The binder covers a patch of target loops and helices where aliphatic and aromatic side chains mix with acidic ones, and its CDR3 loop reaches in to nearby strands. The target is a bacterial bifunctional deaminase-reductase C-terminal domain-containing protein from Bacillaceae, and the binder is a 115-residue nanobody. All structures and binding outcomes here come from computation, not experiment.

Target: MGKVVLYIAQSLDGYISREDGSIDWLWDGQESGTDYGFETFFNQMDTVILGRKTYEQILELTSEFPYQYKDVYVVSRTKEGHDSYATFIQPEQILPLLNVLKADKNIWLVGGAQLIDHFVSMGLIDEYHLAIQPTLIGSGISLFKPHQKEQQLDLLKTEKFDDGMIVLTYQLK

Starting design: QLQLVESGGGLVQAGGSMRLSCAASRNTSSYPMGWHRQAPGKQRELVAKIGRDRTSYADSVKGRFTISRDNTKNTVYLQMNSLKVEDTAVYYCAANDPNYFLSYWGQGTQVTVSS

Co-folded model of the target and the binder:
């Protein structure tokens, strides 16, 4: 019923950021007057899961937490309980949580790279929504790590945009 | 929290020039930066965008406006030449992080071009 969805942009050569985390190359669609479907996607999500470092980075940069009206889970080995926005869970609690939530909830896996790698390695992502930037950046932090087991996907949808962006939607078999 | 502060706006005659500055409270070299504008009764529109070495411009300003950045000062500039009455708007500086769907906006600076 519910799905775990990865929605993320990457360079054509497969990076989500430069080595230092820079995203100075990343287009957001404002030139074309599009959000590449993000608002529609976000409105369909019930739950947000993110890593602790990503959570802290967003809190430091924003005055109002952008996902505050969703159920928010933050994966951390060191924090527990909850704060104003989020429930903290251990990595070992991810699978039991997903088994409960997926009965009727859609889940957005926000990031960062280590948490994404964990979900991919365990086959926990049901749909991949990949916004492919028309840019080669040559090096950086890969969306997919080289040690991953081979996994088969079905293509559900492609969308081409006038600015050279392509959004690909794949489903895990 | 990141703060973006625009300056340099004001009144200018058509055909004139003006330079806007956007000072950031933190290093923004990691983000694409941009200038947007909103004329009365219109939607906010992108004017110019700058990454590391790449720039882009709205068709309406190409050849007249130049975006640049000085990362040592955490500042982005918009040099506006050959100004037209149609360029009258509030100009906003922005930084974006599309992977987390975050946008950071300044308060805006008014530019008024008189005939």
């Amino acid at each position: 019923m519910g799905k775990v969805v990865l929605y993320i942009a990457q360079s054509l050569d497969g990076y989500i950021s430069r080595e230092d985390g820079s995203i100075d190359w990343l287009w957001d669609g404002q030139e074309s007057g599009t959000d590449y479907g993000f608002e529609t996607f976000f409105n369909q999500m019930d739950t947000v899961i993110l890593g602790r470092k990503t959570y802290e980075q967003i809190l430091e940069l924003t005055s109002e937490f952008p996902y505050q009206y969703k159920d928010v889970y933050v994966v951390s080995r060191t924090k527990e309980g909850h704060d104003s926005y989020a429930t903290f869970i251990q990595p070992e609690q991810i699978l039991p949580l997903l088994n409960v939530l997926k009965a009727d909830k859609n889940i957005w896996l926000v990031g960062g790279a280590q948490l994404i790698d964990h979900f991919v390695s365990m086959g926990l992502i049901d749909e991949y929504h990949l916004a492919i930037q028309p840019t080669l950046i040559g090096s950086g932090i890969s969306l997919f790590k080289p040690h991953q087991k081979e996994q088969q996907l079905d293509l559900l949808k492609t969308e081409k945009f006038d600015d050279g962006m392509i959004v690909l939607t794949y489903q895990l078999k | 929290q990141l703060q973006l502060v625009e300056s340099g706006g004001g009144l200018v005659q058509a055909g004139g020039s003006m330079r806007l500055s956007c000072a950031a409270s933190r290093n923004t070299s990691s983000y694409p930066m941009g200038w947007h504008r909103q004329a009365p009764g219109k939607q906010r529109e992108l004017v110019a965008k700058i990454g590391r070495d790449r720039t882009s411009y709205a068709d309406s300003v190409k050849g007249r406006f130049t975006i640049s950045r000085d990362n040592t000062k955490n500042t982005v500039y918009l040099q506006m030449n050959s100004l037209k009455v149609e360029d009258t708007a509030v100009y906003y500086c922005a930084a974006n992080d599309p992977n987390y769907f975050l946008s950071y906006w300044g308060q805006g600076t008014q530019v008024t071009v008189s005939s």

Numbering is sequential along each chain. Each variant edits the parent, meaning the best binder so far.

What do Y31F in CDR1 and N99R in CDR3 together do to affinity for the target?

Result: They leave predicted affinity about the same, so the parent stays. Phe31 keeps the contact with target Ile23 and adds Leu61. Asn99 touches target Ile8 and hydrogen-bonds to the Ala9 backbone, whereas Arg99 lies against Ile23 and Leu26. Gains and losses may cancel.

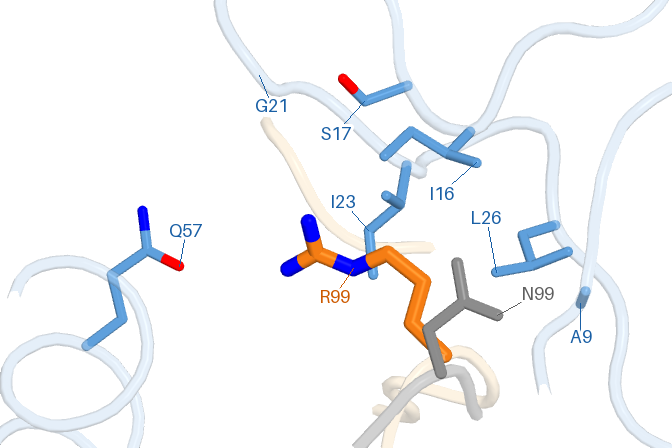
N99R, with the old side chain gray, the new one orange, and target residues including Ala9, Ile23 and Leu26 blue. These views use one predicted model apiece and draw its polar contacts as dashes; only those that persist from model to model count as bonds in the text.

What is the expected outcome of K49R in CDR2 with F101R in CDR3?

Result: Binding is likely improved, and this variant becomes the parent. Arg49 keeps lysine's contact with target Trp27 and salt bridge to Asp28, and also pairs with Glu31. Arg101 stays against target Phe38 but trades Tyr7 and Trp108 for Phe42 and a salt bridge to Glu39. Arginine plausibly suits this acidic surface, though neither edit can be credited alone.

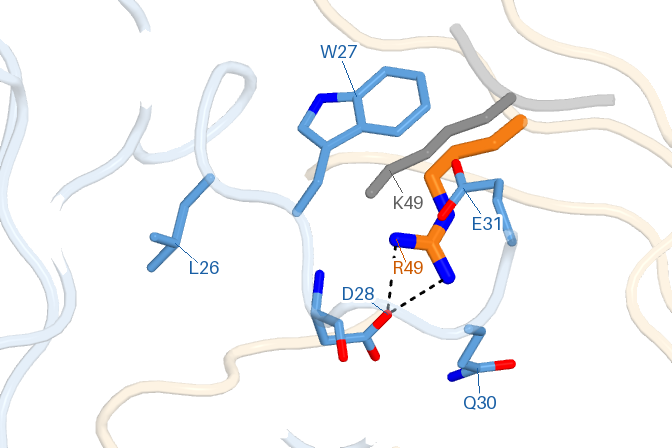
K49R beside target Trp27, Asp28 and Glu31.

Does R49Y in CDR2 raise binding?

Result: It doesn't; predicted binding falls sharply, and the parent stays. Tyr49 rests against target Glu31, losing the Trp27 contact and the salt bridges to Asp28 and Glu31. These carboxylates probably need a positive partner.

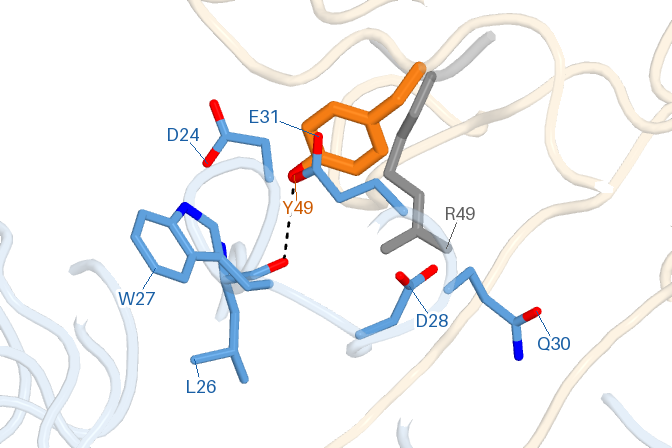
R49Y among target Trp27, Asp28 and Glu31.

True or false: N99Q with Y100V, both in CDR3, would cost some binding.

Result: False; predicted binding rises, and both edits carry forward. Gln99, a methylene longer than asparagine, keeps the hydrogen bond to the target's Ala9 backbone, reaches that of Ile16 and touches Leu26. Val100 gives up target Thr54 but retains Ile58, Val110 and a backbone hydrogen bond to Tyr67. Glutamine's reach may help, but the edits arrive together.

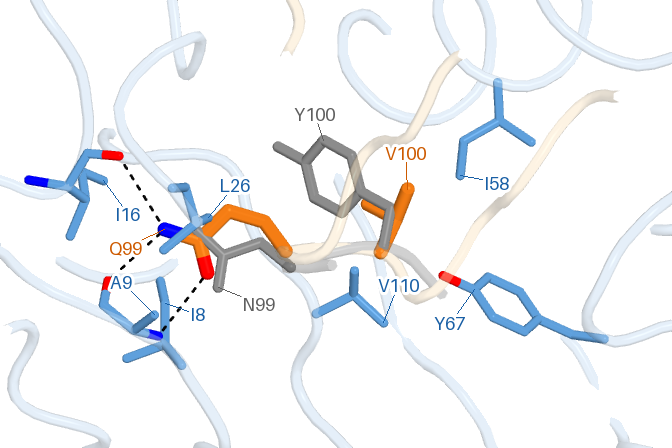
N99Q and Y100V with target Ala9, Ile16, Ile58 and Tyr67.

What does L102P in CDR3 do to affinity?

Result: It greatly reduces predicted affinity and is dropped. Leu102 nestles against target Ile58, Thr62 and Pro66, while proline reaches only Pro66. Proline also restricts the backbone, which may distort the loop.

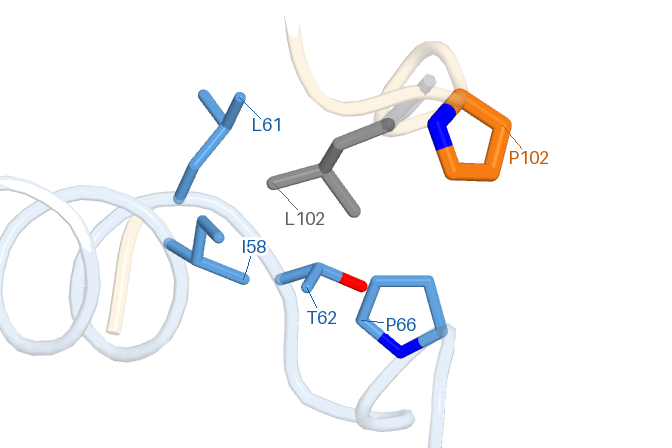
L102P near target Ile58, Thr62 and Pro66.

How is R101K in CDR3 expected to compare with the parent?

Result: Binding is likely comparable, and Arg101 stays. In these models either side chain leans on target Phe38, suggesting that one long, positive residue can replace the other.

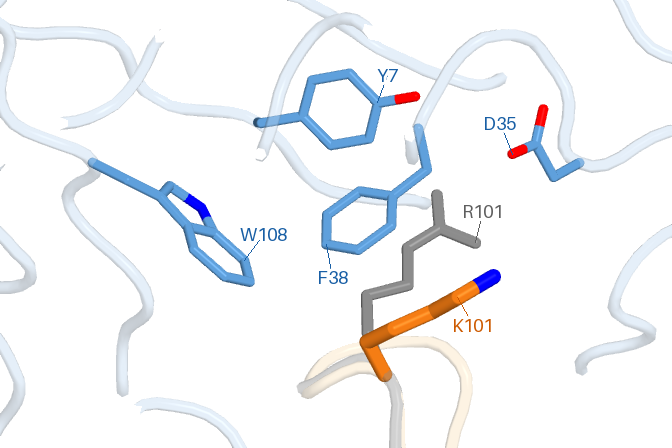
R101K with target Asp35, Phe38 and Trp108.

Does Q99V in CDR3 raise binding?

Result: It doesn't; it lowers predicted binding, so Gln99 stays. Valine touches target Ile23 instead of Ala9 and Leu26, and its side chain cannot hydrogen-bond to the Ala9 and Ile16 backbone. Lost reach may matter too, since the long arginine tried earlier lacks those bonds but touches Leu26 and is tolerated.

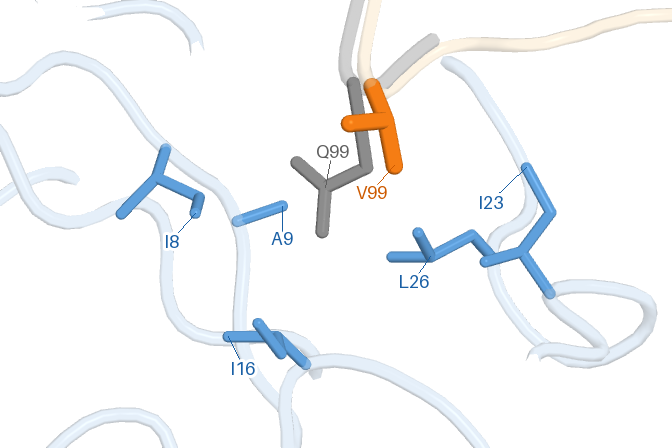
Q99V among target Ala9, Ile16, Ile23 and Leu26.

True or false: R49K with R54S, both in CDR2, would weaken binding.

Result: False; predicted binding is retained, and the parent stays. Lys49 loses the salt bridges and only grazes target Leu26, Trp27 and Glu31. Ser54 gives up arginine's contact with target Trp27 and finds no lasting replacement. Binder Asn96 gains a hydrogen bond to target Asp28, but the contacts do not readily explain the tolerance.

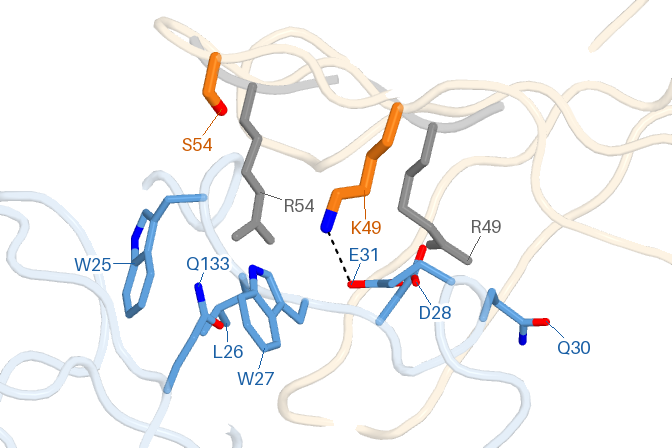
R49K and R54S near target Trp25, Trp27, Asp28 and Glu31.

What does L102D in CDR3 do to affinity?

Result: It leaves modelled affinity about level and is not kept. Asp102 preserves leucine's contacts with target Ile58, Thr62 and Pro66, adds Leu61 and hydrogen-bonds to Thr62. Binder residues 103 to 105 engage target Ser63 as the binder's N-terminus loses contacts. The new polar bonds may offset the cost of placing a charge among nonpolar groups.

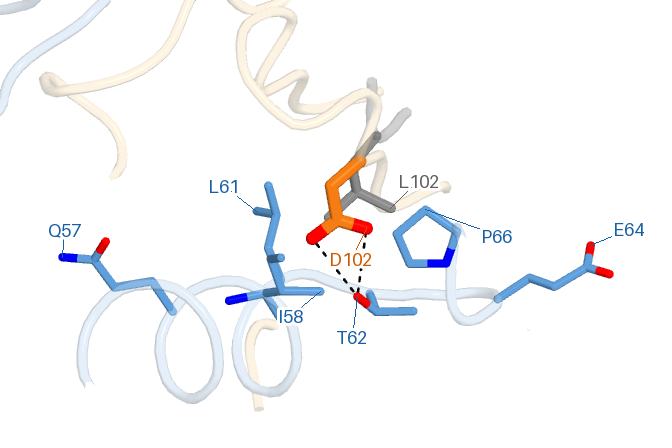
L102D with target Ile58, Leu61, Thr62 and Pro66.

What is the expected outcome of P98A in CDR3?

Result: Binding is likely improved, giving a new parent. Both residues touch target Leu26 and Asp28, so the contacts do not explain the gain. Removing the proline ring may let the loop settle more comfortably.

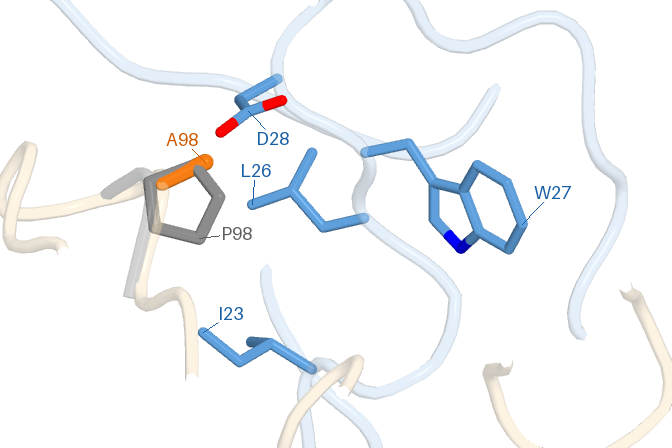
P98A beside target Leu26 and Asp28.

Does Y31F alone, in CDR1, raise binding?

Result: It doesn't; predicted binding is flat, and Tyr31 stays. Either ring lies against target Ile23 and Leu61, so the hydroxyl appears dispensable.

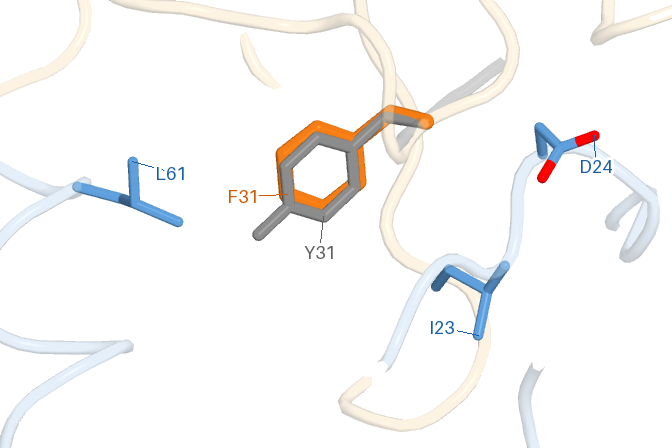
Y31F with target Ile23, Asp24 and Leu61.

True or false: Y104W in CDR3 would cost some binding.

Result: False; the variant gains predicted binding and becomes the parent. Tyr104 touches target Leu61 and Thr62, whereas Trp104 rests on Leu61 and hydrogen-bonds to its backbone. The indole's broad face and NH donor may explain the gain. Elsewhere, binder Leu2 and Tyr31 stop packing against target Leu61, and binder Arg49 gains a hydrogen bond to the target's Asp28 backbone.

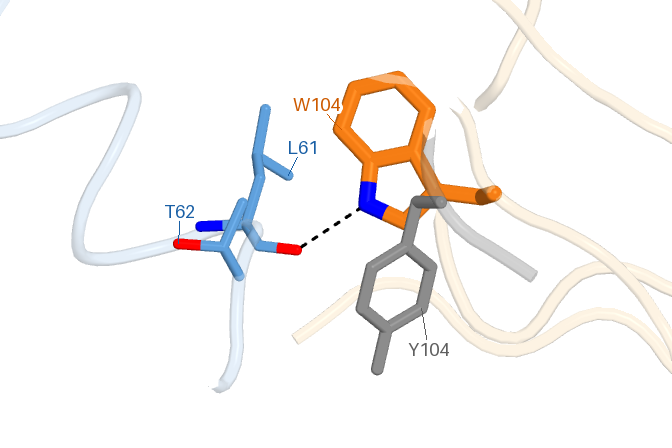
Y104W beside target Leu61 and Thr62.

What does R49K alone, in CDR2, do to affinity?

Result: It leaves predicted affinity essentially unchanged, and Arg49 stays. Lysine loses the hydrogen bond to the target's Asp28 backbone but keeps the Asp28 salt bridge and the Trp27 contact. Positive charge seems to matter more than which residue supplies it.

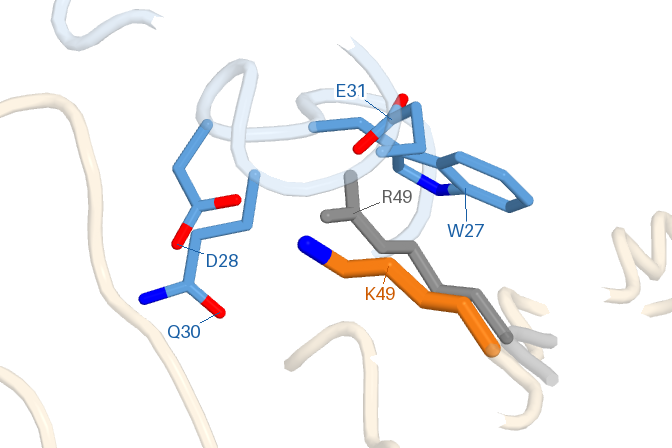
R49K near target Trp27 and Asp28.

How is N96Y in CDR3 expected to compare with the parent?

Result: Binding is likely comparable, so the edit is left behind. Asn96 only brushes target Ile23, Asp28 and Gln30. Tyrosine settles against Asp28, but an aromatic ring may gain little from a carboxylate.

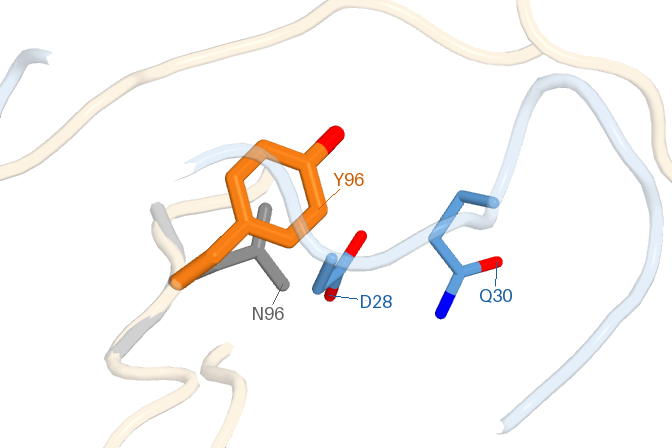
N96Y with target Asp28 and Gln30.

Does Y31D in CDR1 with V100I in CDR3 raise binding?

Result: It doesn't; predicted binding drops steeply, and neither edit is kept. Asp31 hardly reaches target Ile23, where the ring sits in the parent, and brings a negative charge near Asp24. Ile100 keeps valine's contacts with target Ile58 and Tyr67. Lost packing and charge repulsion are plausible causes, but the extra bulk at position 100 could also contribute.

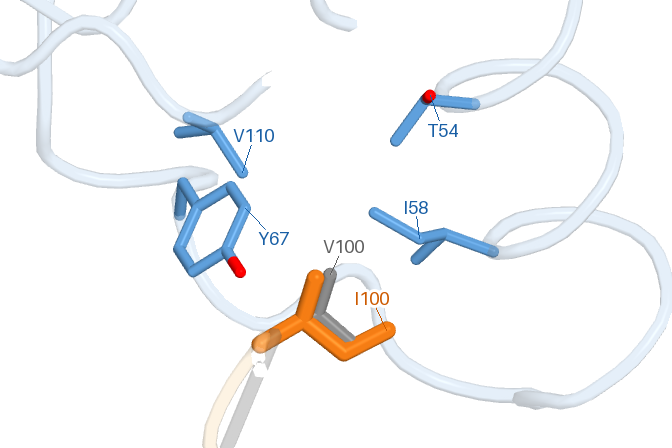
V100I among target Thr54, Ile58, Tyr67 and Val110.

True or false: Y31I in CDR1 with R49K in CDR2 would cost some binding.

Result: True, predicted binding weakens, and the parent stays. Ile31 still touches target Ile23, while Lys49 keeps target Trp27 and the Asp28 salt bridge but loses the backbone bond. Because R49K alone is neutral in this parent, suspicion falls on Y31I. A branched side chain may fit less well than a flat ring, though its contacts do not show why.

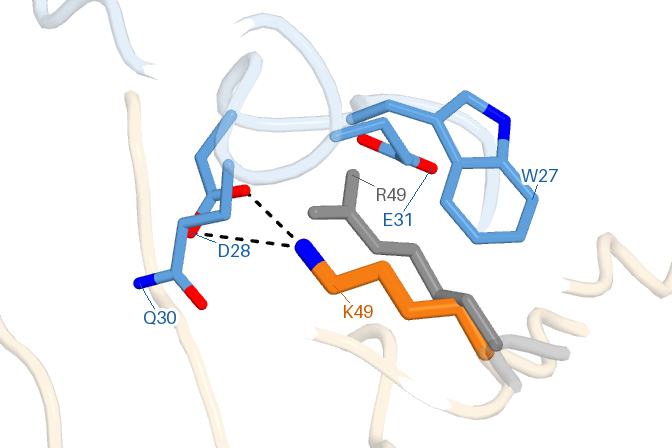
R49K beside target Trp27, Asp28 and Glu31.

What do R52Y in CDR2 and A98V in CDR3 together do to affinity?

Result: They reduce predicted affinity severely and are dropped. Tyr52 stays against target Arg18 and Asp24 and removes a like-charge pairing with Arg18. Val98 keeps target Leu26 and adds Asp28. Elsewhere, binder Arg49 and Arg101 lose hydrogen bonds to the target backbone, and binder Ser56 leaves target Trp27. Either edit might shift the fit.

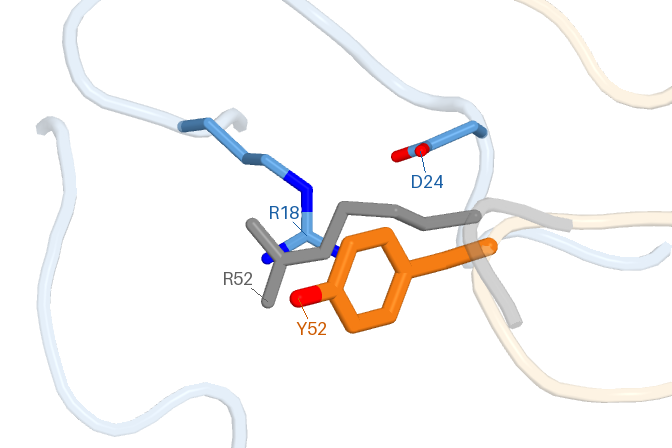
R52Y with target Arg18 and Asp24.

The best design overall carries K49R, P98A, N99Q, Y100V, F101R and Y104W. It is predicted to bind far better than the starting design, and its interface is modelled with confidence.

Final design: QLQLVESGGGLVQAGGSMRLSCAASRNTSSYPMGWHRQAPGKQRELVARIGRDRTSYADSVKGRFTISRDNTKNTVYLQMNSLKVEDTAVYYCAANDAQVRLSWWGQGTQVTVSS

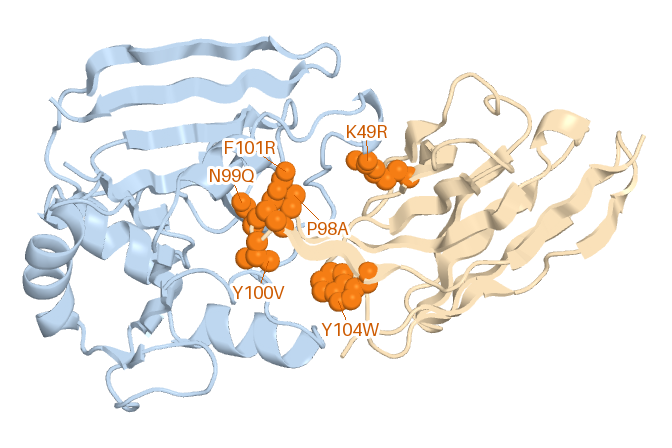
The final complex, with the target pale blue, the binder pale orange and the side chains that differ from the start as orange spheres.

The predictions favor a CDR3 that combines nonpolar packing with hydrogen bonds to the target backbone. That means a small alanine at 98, glutamine at 99 reaching target Ala9 and Ile16, and tryptophan at 104 against target Leu61. Valine at 100 fits against target Ile58, though it is never tested alone. Position 101 accepts arginine or lysine beside target Phe38, and 102 accepts leucine or aspartate across target Ile58, Thr62 and Pro66.

Outside CDR3, the predictions favor a positive side chain at binder position 49, facing target Asp28, and an aromatic ring at 31, against target Ile23. They argue against tyrosine at 49, valine at 99, proline at 102 and probably isoleucine at 31. They also disfavor Y31D with V100I and R52Y with A98V, although the blame within each pair is unresolved.